# Designing a minibinder against a Penicillium serine hydrolase domain

The target was a serine hydrolase domain-containing protein from Penicillium.

Target sequence: MSTKIHKVLMLHGHGQSADIFIPKTRYVRSVLRTLSNEMDFEYHYLSGVFSAYPDDSDSKDRRVWGYGEPENEKINGLERSIEHILGALDQDGPFIGIVGFSSGAAMTAIVASILEKRKTNSTSD

Starting binder: MKTLREYFELFKEKGKSVKYLPITSEEEDYYEKQKEIAIKFIELIKKTGKMVYIIAFDKNGDEIE

In silico complex, binder last:
């Protein structure tokens, strides 16, 4: 039997990055490999579109998925981040899952809602 | 456009392949929490055969993002 690659998208938390999230999630990868030795996983780590500290060059490797408004639940830049994540899923897919932490978890929920709605409304066949 | 709360509520209703895991920023790289994520990920794949979404965030920290 040929081995299938199972792709997992990893979405970091506020002020992190792909490079930061890779070592931080090492146990997810090792336990997944142990629990399912017949599955080969490939992990795709995506960095947030925006700098966490845009006026500080030392922080350019710290990323966010958007800039929150203090007085409400709105997040500036959300559409660009959604497009970025959906683009990665489409370009590098198919994916078997997404794992998100903190603001990456929020992005995971948003993206999951969009993808599951598309399945029920447009592409369920 | 929906708020983040509305997205979370919608997602809870729809997803058998979804898991919300409360993880504080202190616990983010803790082995036991990451083991829980991995176990649930595999469980959902085997039970549903659908794309899996793991949502790990601090349910008690409004200011933690």
């Amino acid at each position: 039997m040929s081995t299938k690659i199972h792709k997992v998208l990893m979405l970091h938390g506020h002020g992190q990055s792909a490079d930061i999230f890779i070592p931080k999630t090492r146990y997810v990868r090792s336990v997944l490999r142990t629990l399912s030795n017949e599955m080969d996983f490939e992990y795709h780590y995506l960095s947030g579109v925006f700098s966490a500290y845009p006026d500080d060059s030392d922080s350019k490797d710290r990323r966010v998925w958007g800039y929150g408004e203090p007085e409400n639940e709105k997040i500036n830049g959300l559409e660009r981040s959604i497009e970025h994540i959906l683009g990665a899923l489409d370009q590098d897919g198919p994916f078997i899952g997404i794992v998100g932490f903190s603001s990456g978890a929020a992005m995971t929920a948003i993206v999951a809602s969009i993808l599951e709605k598309r399945k029920t409304n447009s592409t369920s066949d | 456009m929906k708020t983040l709360r509305e997205y979370f509520e919608l997602f809870k209703e729809k997803g058998k392949s979804v898991k919300y895991l409360p993880i504080t920023s202190e616990e983010e790289d803790y082995y036991e929490k990451q083991k829980e994520i991995a176990i649930k990920f595999i469980e959902l794949i085997k039970k549903t055969g659908k794309m899996v979404y793991i949502i790990a965030f601090d349910k008690n920290g409004d200011e933690i993002e």

All structures and binding outcomes described here were computed rather than measured.

## The pairing strand and the first two helices

The first candidate, Y53R, ranked far worse than the starting design. On the binder strand that paired with the target, Tyr53 had rested against target Ile98, Thr108, Ala112 and Leu115 and hydrogen-bonded to Glu116. With arginine, the binder could not be placed reliably. A flexible, charged side chain was probably a poor substitute for a ring on this mostly nonpolar patch.

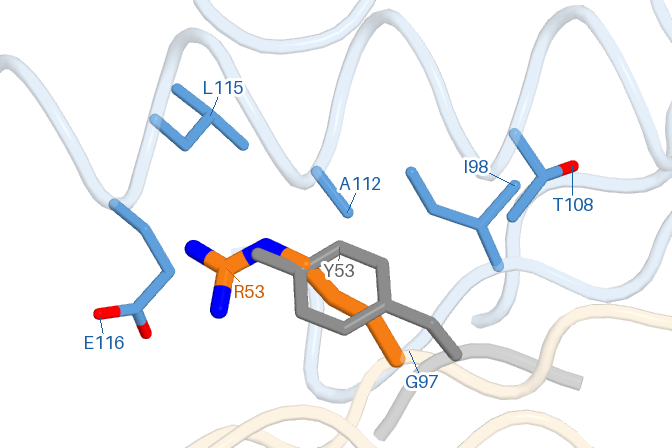
Y53R, with the old side chain in gray, the new in orange, and target Gly97, Ile98, Thr108, Ala112, Leu115 and Glu116 in blue. Here and below, any dashes link polar atoms that lie close in one sampled model; only those that persist from model to model count as bonds in the text.

F11L+I55K came out far behind in the prediction. Binder Phe11, in the first helix, had touched target Ala109 and Ala112, while Ile55 on the binder's strand had covered target Ala105, Thr108 and Ala109. No trustworthy model of the complex emerged. Burying a lysine's charge was a plausible cause, though this candidate could not separate the changes.

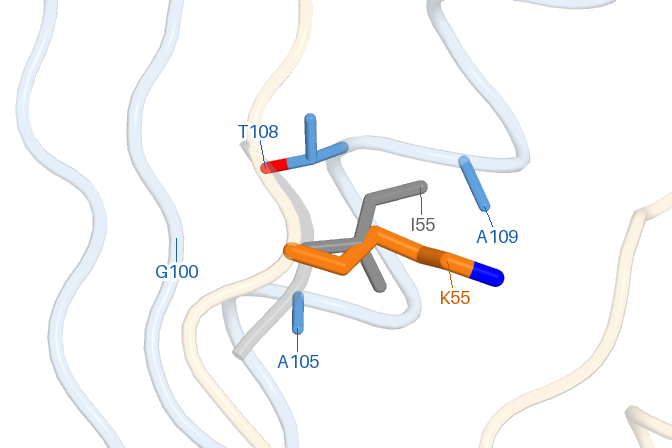
I55K beside target Gly100, Ala105, Thr108 and Ala109.

E28L, in the second helix, ranked better and became the running best. Leucine gave up the glutamate's hydrogen bond to target Gln16 but stayed against Lys24 and Phe101, whose ring presumably preferred a hydrocarbon neighbour. Nearby, binder Ser25 reached target Phe101 and binder Asp29 formed a salt bridge with target Lys24, while binder Phe57 loosened from target Ala105.

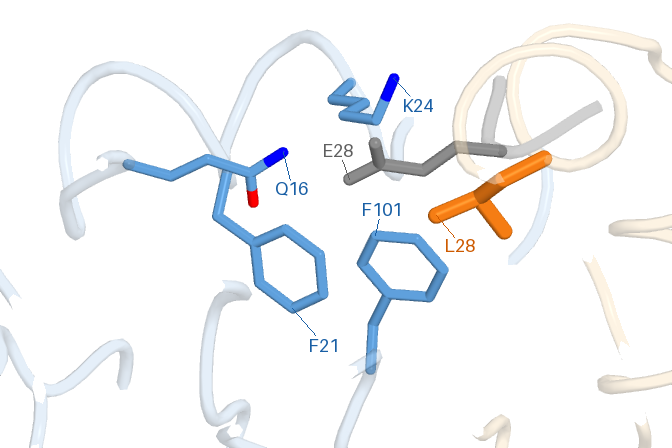
E28L with target Gln16, Phe21, Lys24 and Phe101.

## The third helix, the strand and the tail

K35V ranked worse than the running best. In the third helix, valine touched target Val31 just as lysine had, while binder Glu65 lost a backbone hydrogen bond to target His14. The local contacts did not explain the setback, though valine's branched side chain is generally less comfortable in a helix.

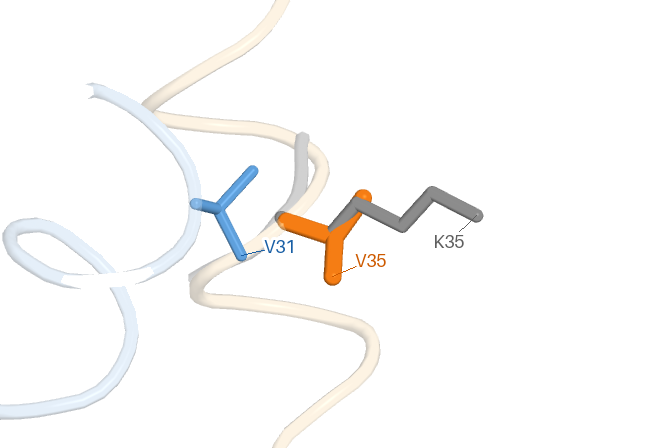
K35V next to target Val31.

A turn further along, I39E left the ranking about where it was and was not kept. Both side chains leaned on target Leu35, suggesting a position exposed enough for glutamate to keep its charge in water.

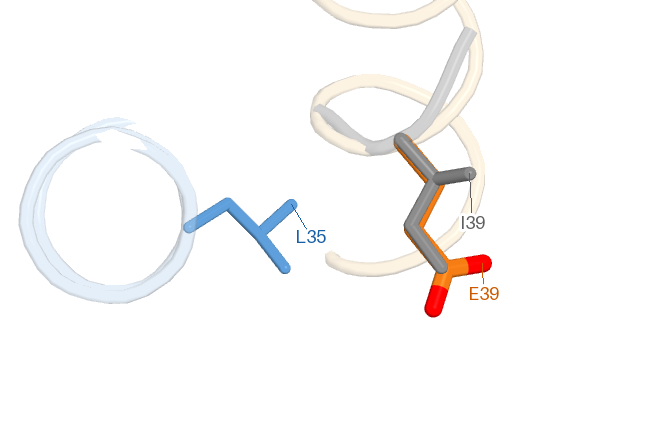
I39E next to target Leu35.

With K35Y+E63Q, the design fell far behind in the prediction. Tyrosine preserved the contact with target Val31. In the binder's tail, Glu63 had grazed target His14, Ser102 and Ser103, whereas glutamine found no lasting partner. Binder Arg5 also lost its salt bridge to target Glu73, binder Tyr53 its hydrogen bond to target Glu116, and binder Ile64 its contact with target Ser103. These scattered losses may have mattered, but neither change could be blamed alone.

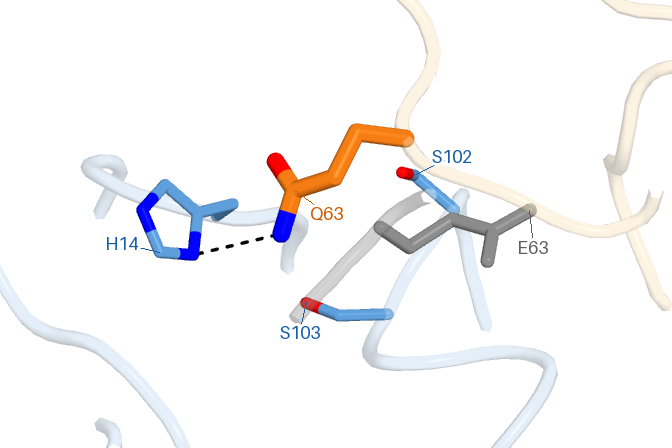
E63Q near target His14, Ser102 and Ser103.

L4K+K35M+V52F ranked worse. In the binder's first helix, Leu4 had nestled among target Ile75, Ala106 and Ile110, of which lysine retained only Ile75. Methionine still met target Val31. Binder Phe52 maintained the backbone hydrogen bonds to target Ile96 and Ile98 and added packing against Ile96 and Gly97. The lost nonpolar cover at position 4 was a reasonable suspect, although contacts also shifted in the third helix and tail.

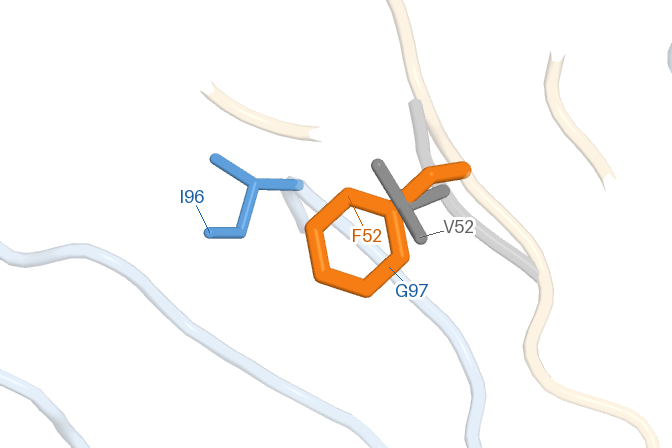
V52F alongside target Ile96 and Gly97.

F57G+E65Q came out ahead in the prediction, and both changes joined E28L in the running best. On the binder's strand, Phe57 had only brushed target Ser102 and Ala105, and glycine sat just as lightly by target Phe101 and Ser102. In the tail, glutamine dropped the backbone hydrogen bond to target His14. Other contacts disappeared too, so the interface offered no clear reason for the gain.

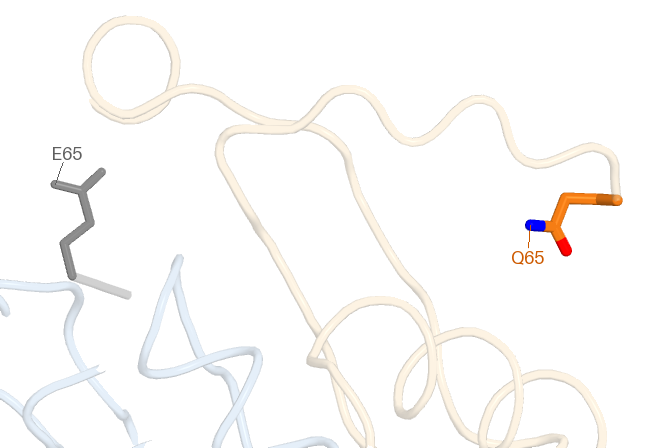
E65Q, with the old binder laid onto the new pose and no target residue close enough to draw.

Y31K ranked about level and was set aside. The tyrosine, in the third helix, had spanned target Tyr27 and Val31, and lysine reached only Tyr27. An aromatic ring seemed dispensable here.

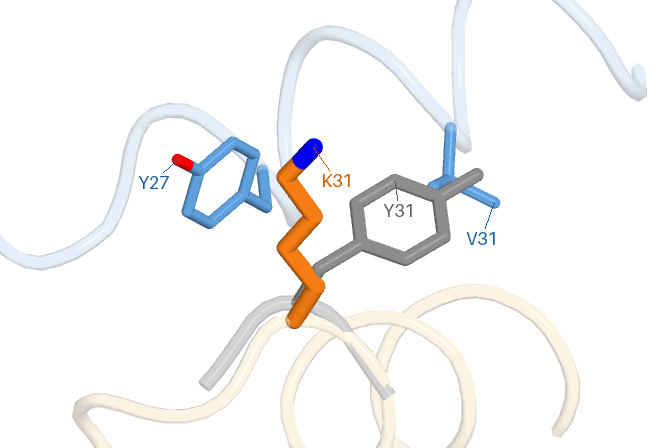
Y31K with target Tyr27 and Val31.

## The helical faces

F11L+K14L+I42L ranked better, and all three were carried forward. Binder Leu11 kept the phenylalanine's contacts, by then target Ala112 and Ser113, and added Ala109. Binder Leu14 settled on target Ser113, where lysine had made no stable contact. In the third helix, binder Leu42 extended the isoleucine's reach from target Leu32 to Leu35 and Ser36. Binder Glu63 also gained a backbone hydrogen bond with target Ser103. Broader packing by helix-friendly leucines probably helped, though no single change could take the credit. The presence of F11L here also pointed toward I55K as the earlier liability.

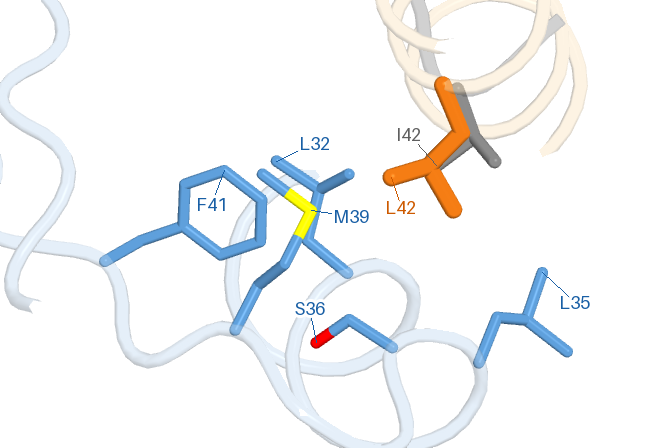
I42L among target Leu32, Leu35, Ser36, Met39 and Phe41.

I45Y moved ahead in the prediction and became the running best. Further along the third helix, tyrosine held the isoleucine's contacts with target Met39 and Ile96 and added His6. Neighbouring binder Lys46 formed a salt bridge with target Glu38. The larger ring appeared to fill this site better, even though binder Phe41 parted from target Leu32 and the tail's new hydrogen bond vanished.

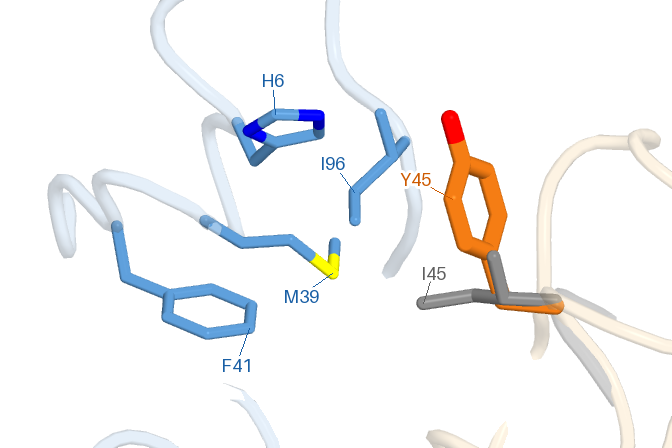
I45Y among target His6, Met39, Phe41 and Ile96.

The candidate L28F+Y31W+Q34V ranked worse. Binder Phe28 spread beyond target Phe101 onto Phe21, Lys24 and Thr25, and binder Trp31 kept the tyrosine's partners. Binder Gln34, however, had hydrogen-bonded to the target backbone at Lys24, Tyr27 and Val28, whereas valine merely lay against the latter two. Losing those bonds may have outweighed the extra packing, but Q34V was not tested alone.

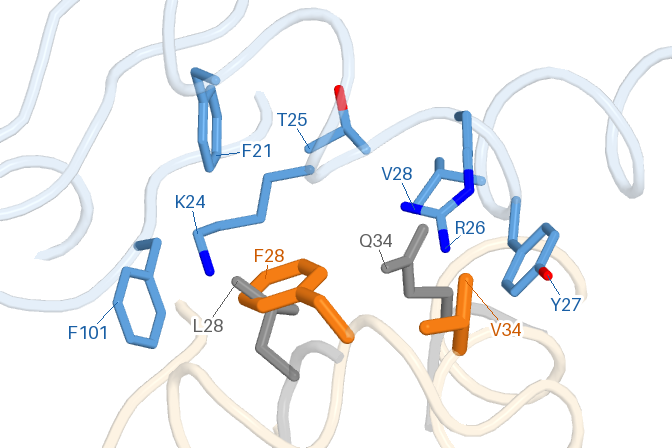
Q34V and L28F with target Phe21, Lys24, Thr25, Arg26, Tyr27, Val28 and Phe101.

## The loops and the surfaces facing the target's helices

D62K made little difference to the ranking and was not adopted. Neither side chain engaged the target consistently from this spot in the tail, which fitted its indifference to a reversed charge.

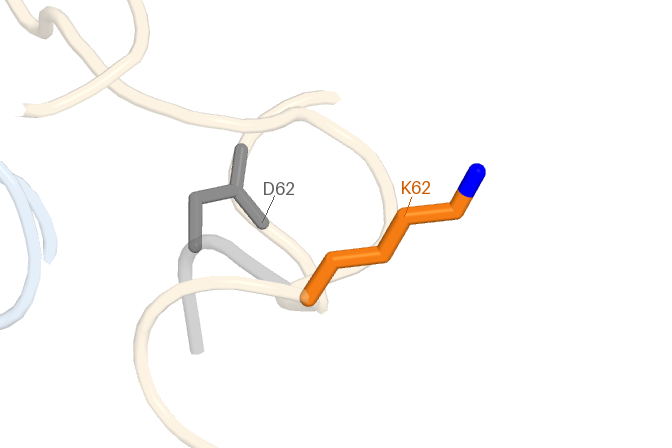
D62K, with the old binder superposed on the new pose and no target residue near enough to show.

I55A came out far behind in the prediction. In the running best, this strand isoleucine bridged target Ala105 and Thr108, but alanine reached only Ala105. Contacts along the binder's first helix rearranged, and binder Tyr53 regained its hydrogen bond to target Glu116 without rescuing the design. Taken with I55K, this suggested that the position needed a side chain both bulky and nonpolar.

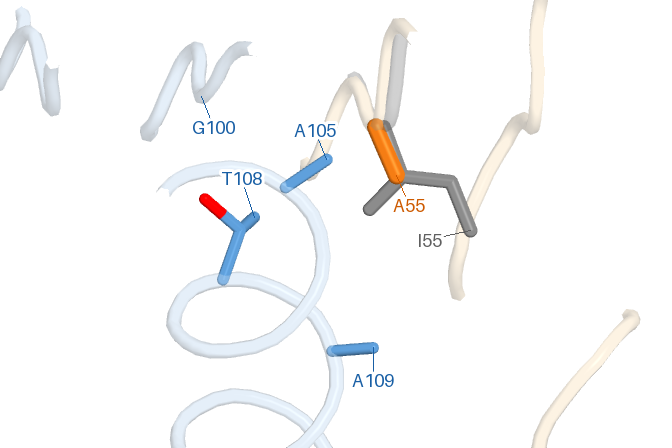
I55A beside target Gly100, Ala105, Thr108 and Ala109.

K16I roughly tied with the running best, so lysine stayed. From the loop after the first helix, it had hydrogen-bonded to the backbone of target Ala112 and touched Glu116. Isoleucine lay against both, apparently an even trade of a polar bond for packing.

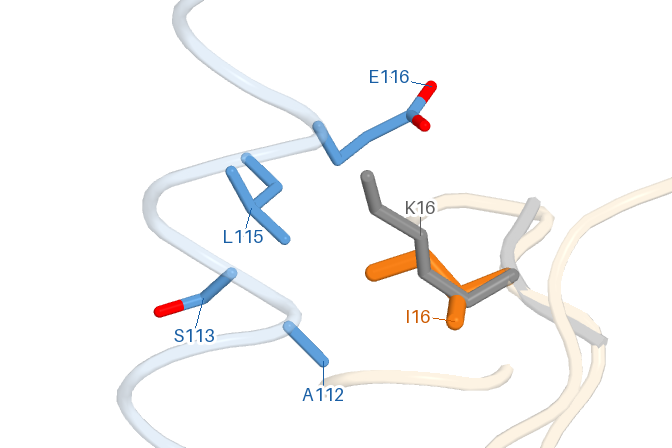
K16I near target Ala112, Ser113, Leu115 and Glu116.

For A38S the ranking hardly moved, and alanine was retained. Serine kept the third helix's contacts with target Val31 and Leu32 and added a hydrogen bond to the backbone of target Val28. That bond perhaps only repaid the cost of taking a hydroxyl out of water.

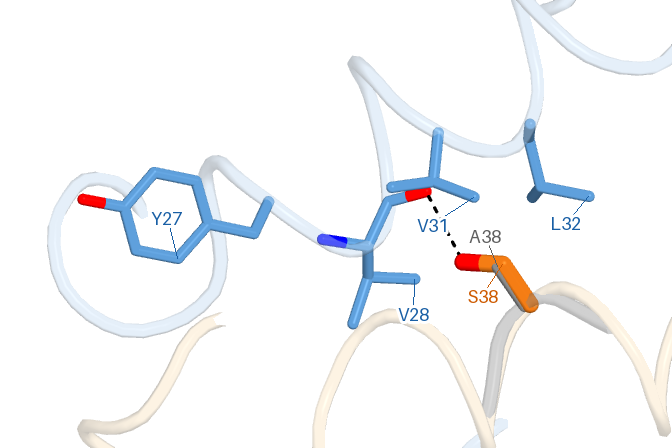
A38S facing target Tyr27, Val28, Val31 and Leu32.

L14M ranked about the same and was left out. The longer methionine touched target Glu116 as well as the leucine's partner, Ser113, but the added reach brought no clear predicted benefit.

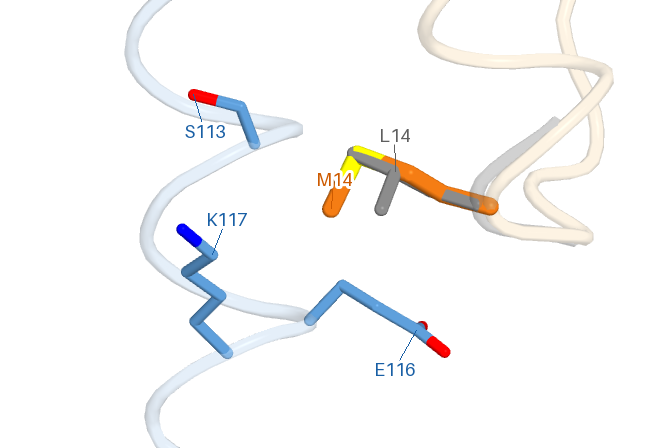
L14M near target Ser113, Glu116 and Lys117.

## The whole interface

The best design carried F11L+K14L+E28L+I42L+I45Y+F57G+E65Q. It ranked far better than the start, and its interface was predicted with confidence.

Final binder: MKTLREYFELLKELGKSVKYLPITSEELDYYEKQKEIAIKFLELYKKTGKMVYIIAGDKNGDEIQ

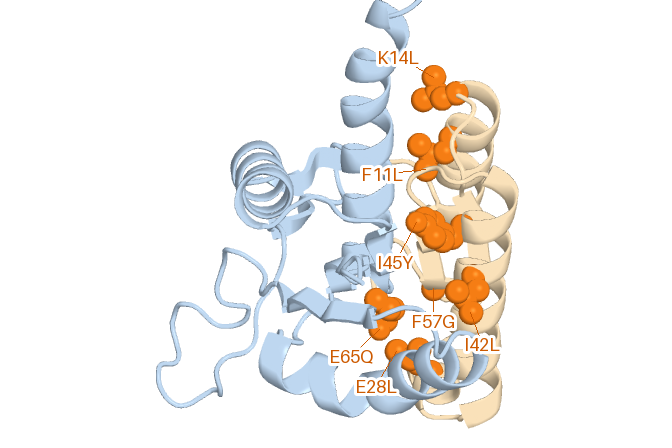
The final complex, with the target in pale blue, the binder in pale orange and the side chains that differ from the start as orange spheres.

The predictions favored a binder strand whose backbone, at Val52, Ile54 and Ala56, paired with target Ile96, Ile98, Gly100 and Ser102. Between those anchors, the binder's aromatic Tyr53 and bulky, nonpolar Ile55 covered the target helix running from Ala105 to Leu115. Arginine at 53 and alanine at 55 were the clearest things to avoid, and lysine at 55 probably belonged with them.

On the binder's helices, the predictions favored leucine over glutamate at 28, tyrosine at 45, and leucines at 11, 14 and 42 as a group. They also supported keeping Lys35 and, less directly, the nonpolar Leu4 and the hydrogen-bonding Gln34. Binder positions 16, 31, 38, 39 and 62 tolerated the single changes tried. Extra contacts alone did not ensure a better rank: the favored designs broadened their packing while preserving the strand and the glutamine's bonds to the target backbone.